Researcher: The target is a YbjN domain-containing protein from Katanobacteria, possibly just one domain of it.

Target sequence: MELSTTTPTLEQVKEFLTGYGWNFRDIESDDSKKAVITNYHLEDPTKDILISLHIEGEFLLVSTVDFLRSIPDSYSKQLILLNDKVKLVKLYAVSENEGALDIELGFELRNEAFNETTFYAFMDMLGMGIDVVAKAVEDEHIPHKTNFVTYS

Starting minibinder sequence: MSLEISILLRRIRHVSRNIEDHTEELVEAAEDGDEEEAIKAAKKIIQLEKILKELRKQLGEAIKEEN

Predicted starting complex, target first:
């Protein structure tokens, strides 16, 4: 499948996820915002992390939904240092409320960088980043909550 | 430690679990007599098995190159 695209589309994201071997589903909200959701399988076979993929202007935005919630902001330096443990992806705050941070791991690809090879490389690093960061926050005893998708 | 091997192991884990999920979907569709859903699940399994075979081949090659 030959790519010649200058703007990311969700249809191309679905094609790439299919070739990557990952399941996905569409989310369509009443406010016309569309996204693709996929599951990242943790080593614990009973738990997944949701990954959201959506288009905003010329960017594909990929992020881990509810990955690290309610971290006290006194841990901000430790969180910044965790970025040394990941490649191509970033750990960032999506919200702050009363001294607590909600943190996600993700990346953006602008239209010129959006192709199958680059998407796979960033998804590979996102998966490694999830595993590394999840372990680091546990090892360093950083208070947090994670909304896993759970199975029995 | 080889980054390539680490990536391949993660990809294999994900594809293998997705095959298991679609196998469960296939069994459930067959039990319900839902032929259309059974065919959808089977097609996904076939595609994933091709990906898994290629990933396992790449993993074997990567291991040989390290030794």
């Amino acid at each position: 499948m030959e790519l010649s695209t200058t703007t990311p589309t969700l249809e191309q994201v679905k094609e790439f996820l299919t070739g990557y071997g990952w399941n996905f589903r569409d989310i369509e909200s009443d406010d016309s915002k569309k996204a693709v959701i996929t599951n990242y399988h943790l080593e614990d076979p009973t738990k997944d992390i949701l990954i959201s993929l959506h288009i905003e202007g010329e960017f594909l935005l990929v992020s881990t939904v509810d990955f690290l919630r309610s971290i006290p902001d006194s841990y901000s330096k430790q969180l910044i240092l965790l970025n040394d443990k990941v490649k191509l992806v970033k750990l960032y705050a999506v919200s702050e409320n009363e001294g607590a941070l909600d943190i996600e791991l993700g990346f953006e690809l602008r239209n010129e960088a959006f192709n199958e090879t680059t998407f796979y490389a960033f998804m590979d690093m996102l998966g490694m980043g999830i595993d590394v960061v999840a372990k680091a926050v546990e090892d360093e005893h950083i208070p947090h909550k994670t909304n896993f998708v759970t199975y029995s | 430690m080889s980054l390539e091997i680490s990536i391949l192991l993660r990809r294999i884990r994900h594809v293998s679990r997705n095959i298991e999920d679609h196998t469960e979907e296939l069994v459930e569709a067959a039990e319900d007599g839902d032929e259309e859903e059974a065919i959808k699940a089977a097609k996904k399994i076939i595609q994933l098995e091709k990906i898994l075979k290629e990933l396992r081949k790449q993993l074997g090659e990567a291991i040989k190159e390290e030794n």

All structures here, and whether each mutation strengthens or weakens binding, are computed predictions that no measurement has confirmed.

What does Arg10Leu/Asn18Thr do in the binder's first helix?

Modeller: The pair is predicted to be harmful. Leu10 keeps the packing against target Met128 and adds Tyr40 and Gly127, but loses arginine's salt bridge to Asp131. Thr18 still hydrogen-bonds to the target's Gly21 backbone, but no longer to Asn23 or His41. Either loss could be responsible.

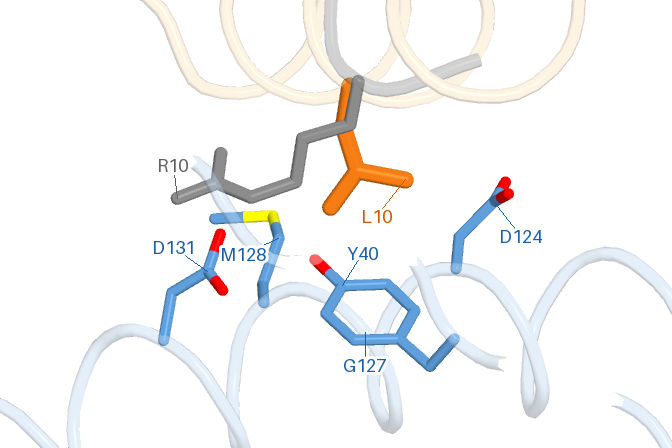
Arg10Leu near target Tyr40, Met128 and Asp131, with the old side chain gray, the new one orange and target residues blue. Each close-up shows one of several predicted models, with close polar atoms joined by dashes; the description keeps to bonds found in a majority of the models.

Researcher: What about Arg11Ala, in the same helix?

Modeller: Predicted binding is much weaker. Arg11 lies against target Tyr20 and forms a salt bridge with Asp124. Alanine has neither the reach nor the charge, and the binder can no longer be placed reliably.

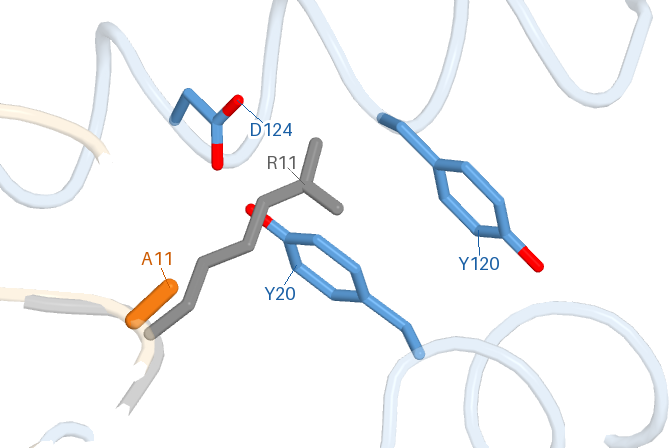
Arg11Ala with target Tyr20, Tyr120 and Asp124.

Researcher: And Ile7Val/Ile51Val, one in each helix?

Modeller: Together they are expected to hurt. Val7 keeps contact with target Asp124 but loses Met125, while Val51 settles against Gly21, which isoleucine only grazes. Binder Val15 also meets Gly21, but Arg11's salt bridge disappears. The mutations' separate effects are unclear.

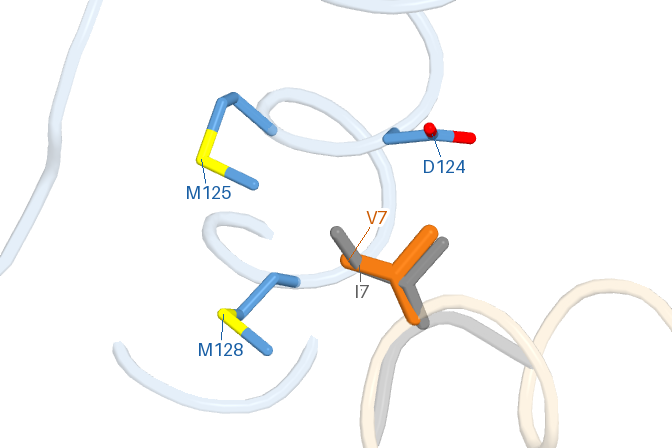
Ile7Val with target Asp124, Met125 and Met128.

Researcher: Suppose the pair is Leu3Ile/Ile7Val?

Modeller: That is predicted to be harmless, with no gain. Ile3 only brushes target Met128, where leucine packs, and Val7 again loses Met125. Binder Arg11 trades its salt bridge for a hydrogen bond to Tyr20's backbone, while Val15 and Ile51 meet target Gly21 and Gly19, perhaps compensating.

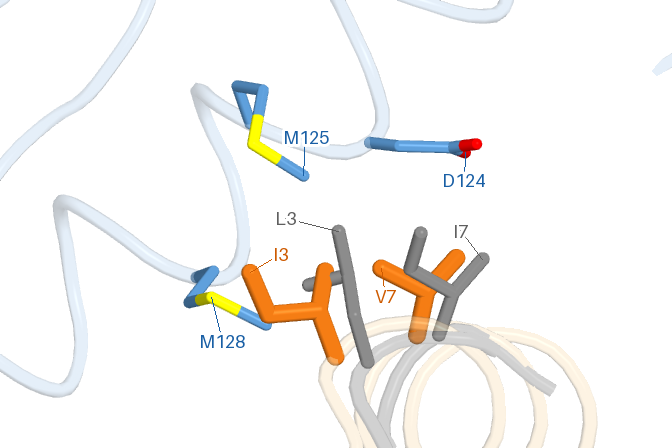
Leu3Ile/Ile7Val with target Asp124, Met125 and Met128.

Researcher: How does Arg11Asn fare?

Modeller: Predicted binding is weaker. Asn11 hydrogen-bonds to target Asp124, but has no charge and loses the Tyr20 packing. A new hydrogen bond from binder Gln47 to the target's Thr18 backbone apparently cannot make up for that.

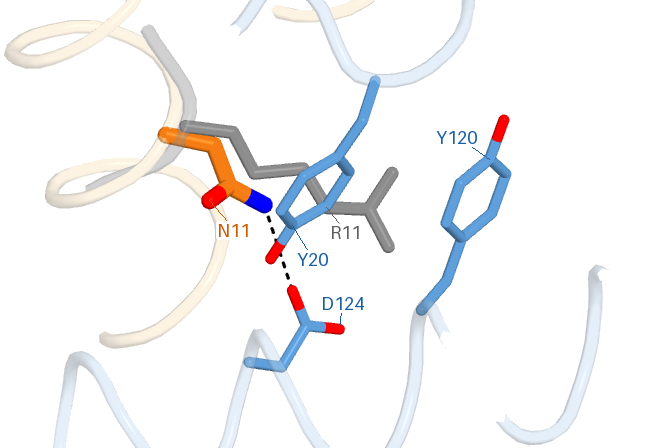
Arg11Asn with target Tyr20, Tyr120 and Asp124.

Researcher: What does His22Asn do, further along the first helix?

Modeller: It is predicted to be helpful, and joins the parent sequence. Both side chains hydrogen-bond to target Asn23. Elsewhere, binder His14 gains a hydrogen bond to the target's Asn39 backbone and Val15 meets Gly21, so the smaller amide may let the helix seat better.

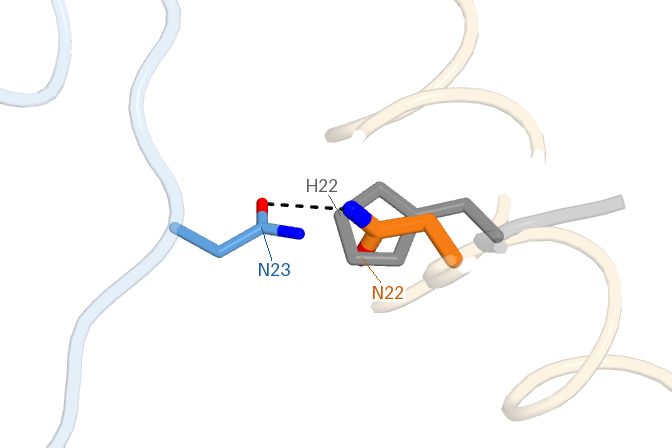
His22Asn with target Asn23.

Researcher: With Asn22 in place, what about His14Tyr?

Modeller: It is expected to hurt badly. Tyr14 retains histidine's packing against target Trp22, Tyr40 and His41, adds Gly21 and Asn39, and hydrogen-bonds to Thr38. However, the hydrogen bond to Trp22 goes, as does binder Val15's contact with Gly21. The larger ring may crowd the site.

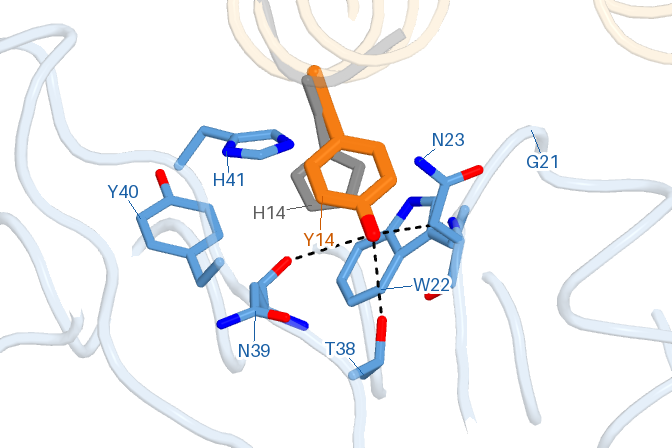
His14Tyr with target Trp22, Thr38, Asn39, Tyr40 and His41.

Researcher: And Arg17His, one helical turn along?

Modeller: Predicted binding is about unchanged, so Arg17 stays. Arginine rests against target His41. Histidine does too, adding a hydrogen bond to it and contact with Pro45, without evident benefit.

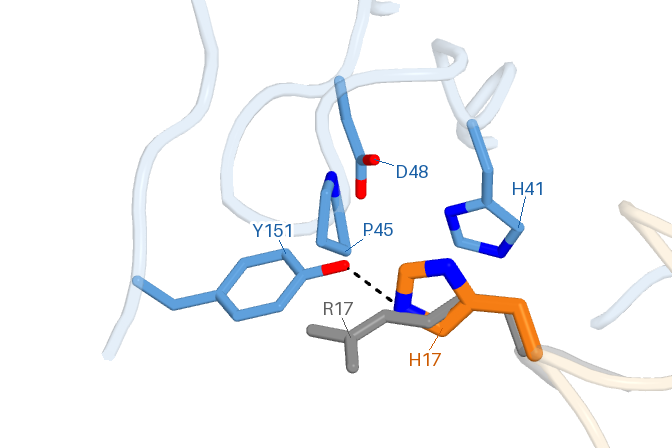
Arg17His with target His41 and Pro45.

Researcher: Does Arg17Phe behave any differently?

Modeller: Yes, it is predicted to be harmful. Phe17 packs against target His41 and Pro45, but its ring cannot hydrogen-bond as arginine and histidine can, which may matter here. Binder Arg11 also switches from target Asp124 to the Tyr20 backbone, and Ile51 meets Gly19.

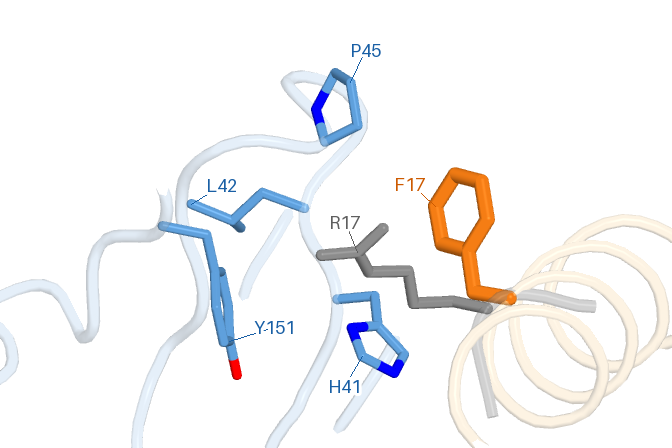
Arg17Phe with target His41, Leu42 and Pro45.

Researcher: In the second helix, what does Ile51Ser do?

Modeller: It is expected to hurt. Ile51 only skims the target from Thr18 to Gly21, and serine makes no lasting contact. Binder His14 also loses its bond to target Asn39, and Val15 leaves Gly21, suggesting that isoleucine's hydrophobic bulk helps position the first helix.

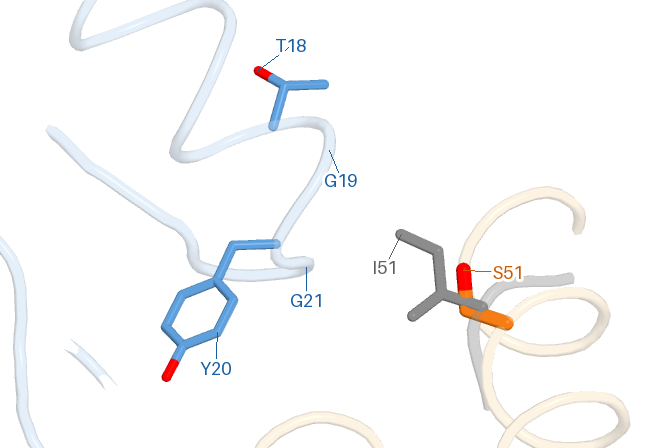
Ile51Ser with target Thr18, Gly19, Tyr20 and Gly21.

Researcher: And nearby Gln47Arg?

Modeller: It is predicted to be harmless but no improvement, so Gln47 stays. The longer arginine lies against target Thr18, which glutamine hardly reaches, but finds no charged partner.

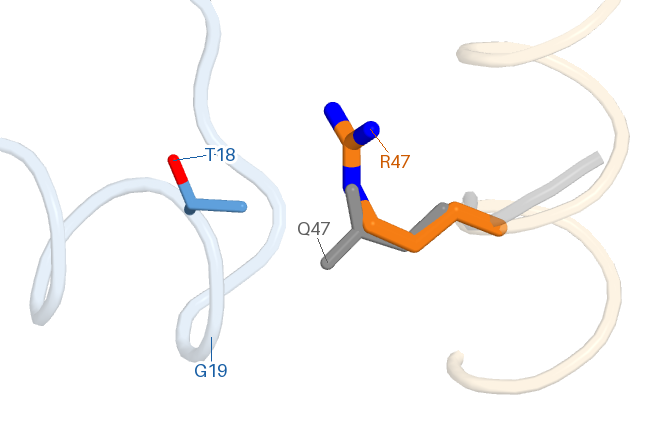
Gln47Arg with target Thr18 and Gly19.

Researcher: What happens with Arg11Gln?

Modeller: Predicted binding is far weaker, and no reliable placement emerges. Like alanine and asparagine, glutamine lacks the length and charge with which Arg11 engages target Tyr20 and Asp124. The contacts do not explain why it fares worse than asparagine.

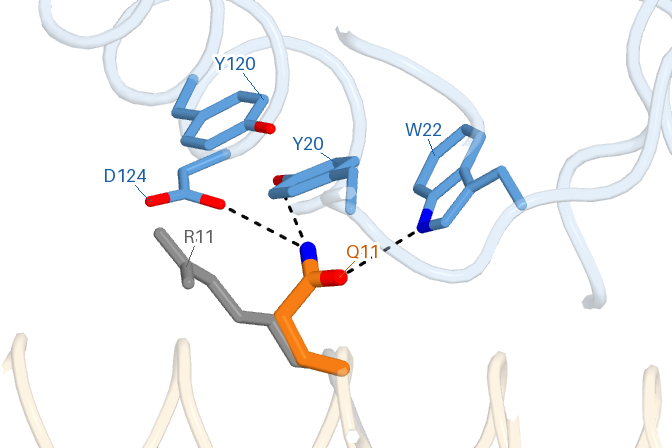
Arg11Gln with target Tyr20, Trp22 and Asp124.

Researcher: What about Arg10Met/Asn22Gln?

Modeller: The pair is expected to help, and both enter the parent sequence. Met10 gives up target Met128 and the Asp131 salt bridge to lie against Tyr40, Asp124 and Gly127, a surface its flexible, nonpolar chain may suit. Gln22 packs against target Asn23 instead of hydrogen-bonding. Binder Ser6 and Ile7 take over Met128 from Leu3, and Ile7 leaves Met125. Arg11 exchanges its salt bridge for a bond to Tyr20's backbone, so that bridge seems dispensable. Neither mutation can be credited alone.

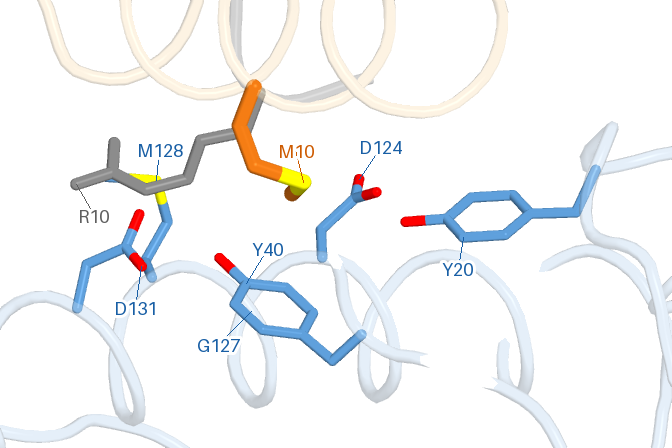
Arg10Met with target Tyr40, Asp124, Gly127, Met128 and Asp131.

Researcher: How does Arg17His do in this new parent sequence?

Modeller: Again it is predicted to be harmless, and is not kept. Here Arg17 touches target His41 and Pro45 and hydrogen-bonds to the Leu42 and Glu43 backbone. His17 keeps only His41, adding a hydrogen bond that may offset the losses.

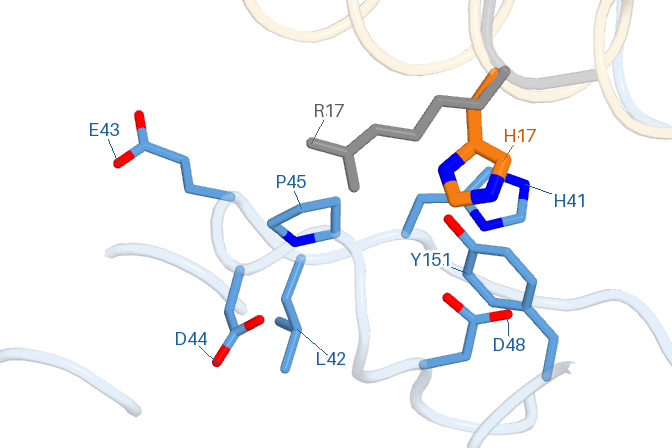
Arg17His with target His41, Leu42, Glu43 and Pro45.

Researcher: And Leu48Ile, in the second helix?

Modeller: Predicted binding is much the same, so Leu48 remains. Leucine sits against target Gly21, while isoleucine only grazes Gly21 and Asn23. Binder Leu3 and Met10 pick up target Met125 and Met128, and Arg17 loses its bond to Leu42, changes that may cancel out.

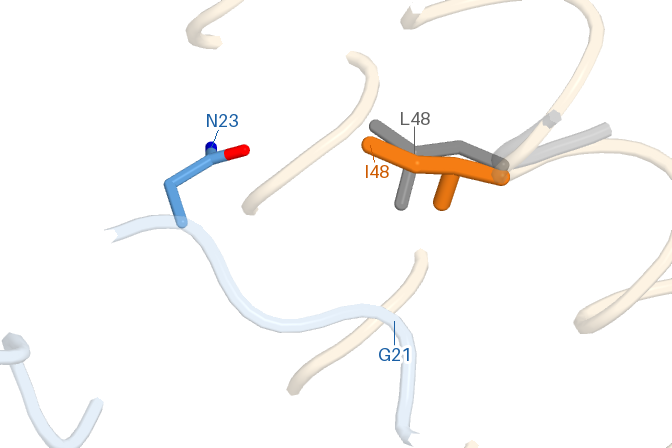
Leu48Ile with target Gly21 and Asn23.

Researcher: What does His14Asn do?

Modeller: It is predicted to be helpful, and is carried forward. Asn14 preserves histidine's packing against target Trp22, Tyr40 and His41, and its hydrogen bond to His41's backbone. Binder Asn18 gains a backbone hydrogen bond to target Asn23, and Ile51 meets Gly21. Given tyrosine's result, a compact residue probably lets the helices sit closer to the target.

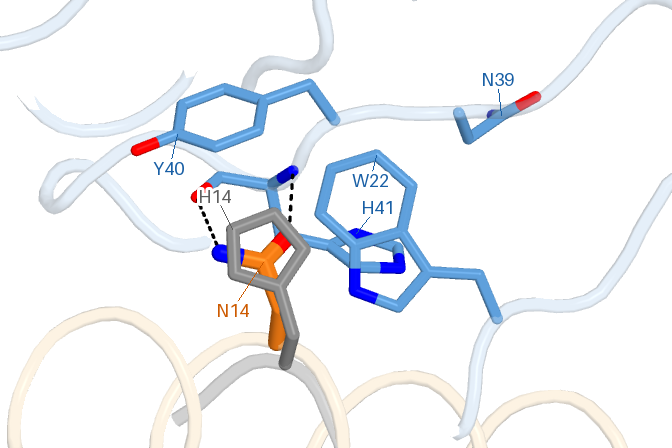
His14Asn with target Trp22, Tyr40 and His41.

Researcher: And Leu48Lys?

Modeller: It is expected neither to help nor to hurt, and is not adopted. Lys48 keeps leucine's contact with target Gly21 and adds a hydrogen bond to Asn23. But binder Val15 leaves Gly21, and Asn18 trades its bonds to target Gly21 and His41 for new ones to Asn23 and packing against Trp22.

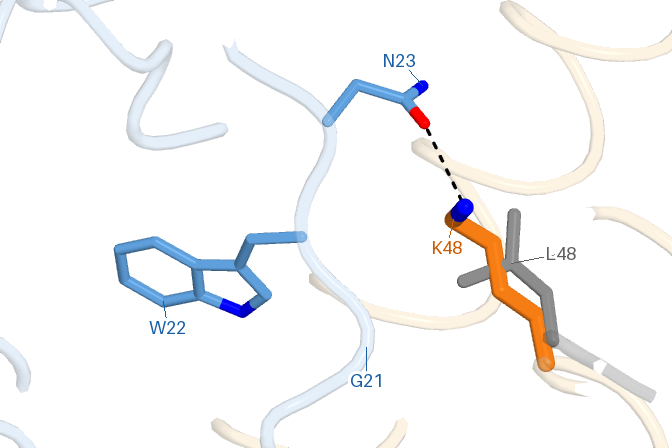
Leu48Lys with target Gly21, Trp22 and Asn23.

Researcher: Which design comes out best overall?

Modeller: The one carrying Arg10Met/His14Asn/His22Gln relative to the start. Its predicted binding is much stronger, and its interface is modelled with confidence.

Final sequence: MSLEISILLMRIRNVSRNIEDQTEELVEAAEDGDEEEAIKAAKKIIQLEKILKELRKQLGEAIKEEN

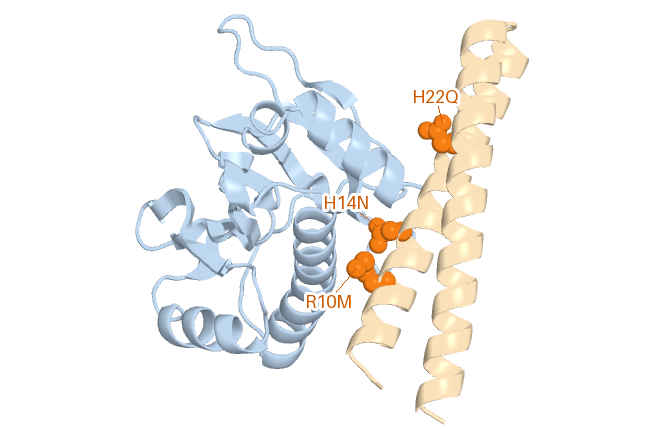
The final complex, with the target pale blue, the binder pale orange and the side chains that differ from the start as orange spheres.

Researcher: So what does this target want from a binder?

Modeller: The predictions favor a first helix carrying most of the interface, with arginine at 11 against target Tyr20 and a small polar residue at 14 against Trp22, Tyr40 and His41. Binder Leu3, Ser6, Ile7 and Met10 cover the target helix around Asp124 to Met128, though Met10 is supported only together with Gln22. An amide suits binder position 22, beside target Asn23, and position 17 accepts arginine or histidine beside His41.

Binder Arg13 bonds to target Tyr40, His41 and Asp131, and Asn18 to Gly21, Asn23 and His41, but neither is tested alone. In the second helix, the predictions favor hydrophobic bulk at 51, over target Gly19 and Gly21, while 47 and 48 are tolerant. They argue against shorter, neutral residues at 11, a large ring at 14, phenylalanine at 17 and serine at 51. Extra contacts alone do not ensure stronger predicted binding.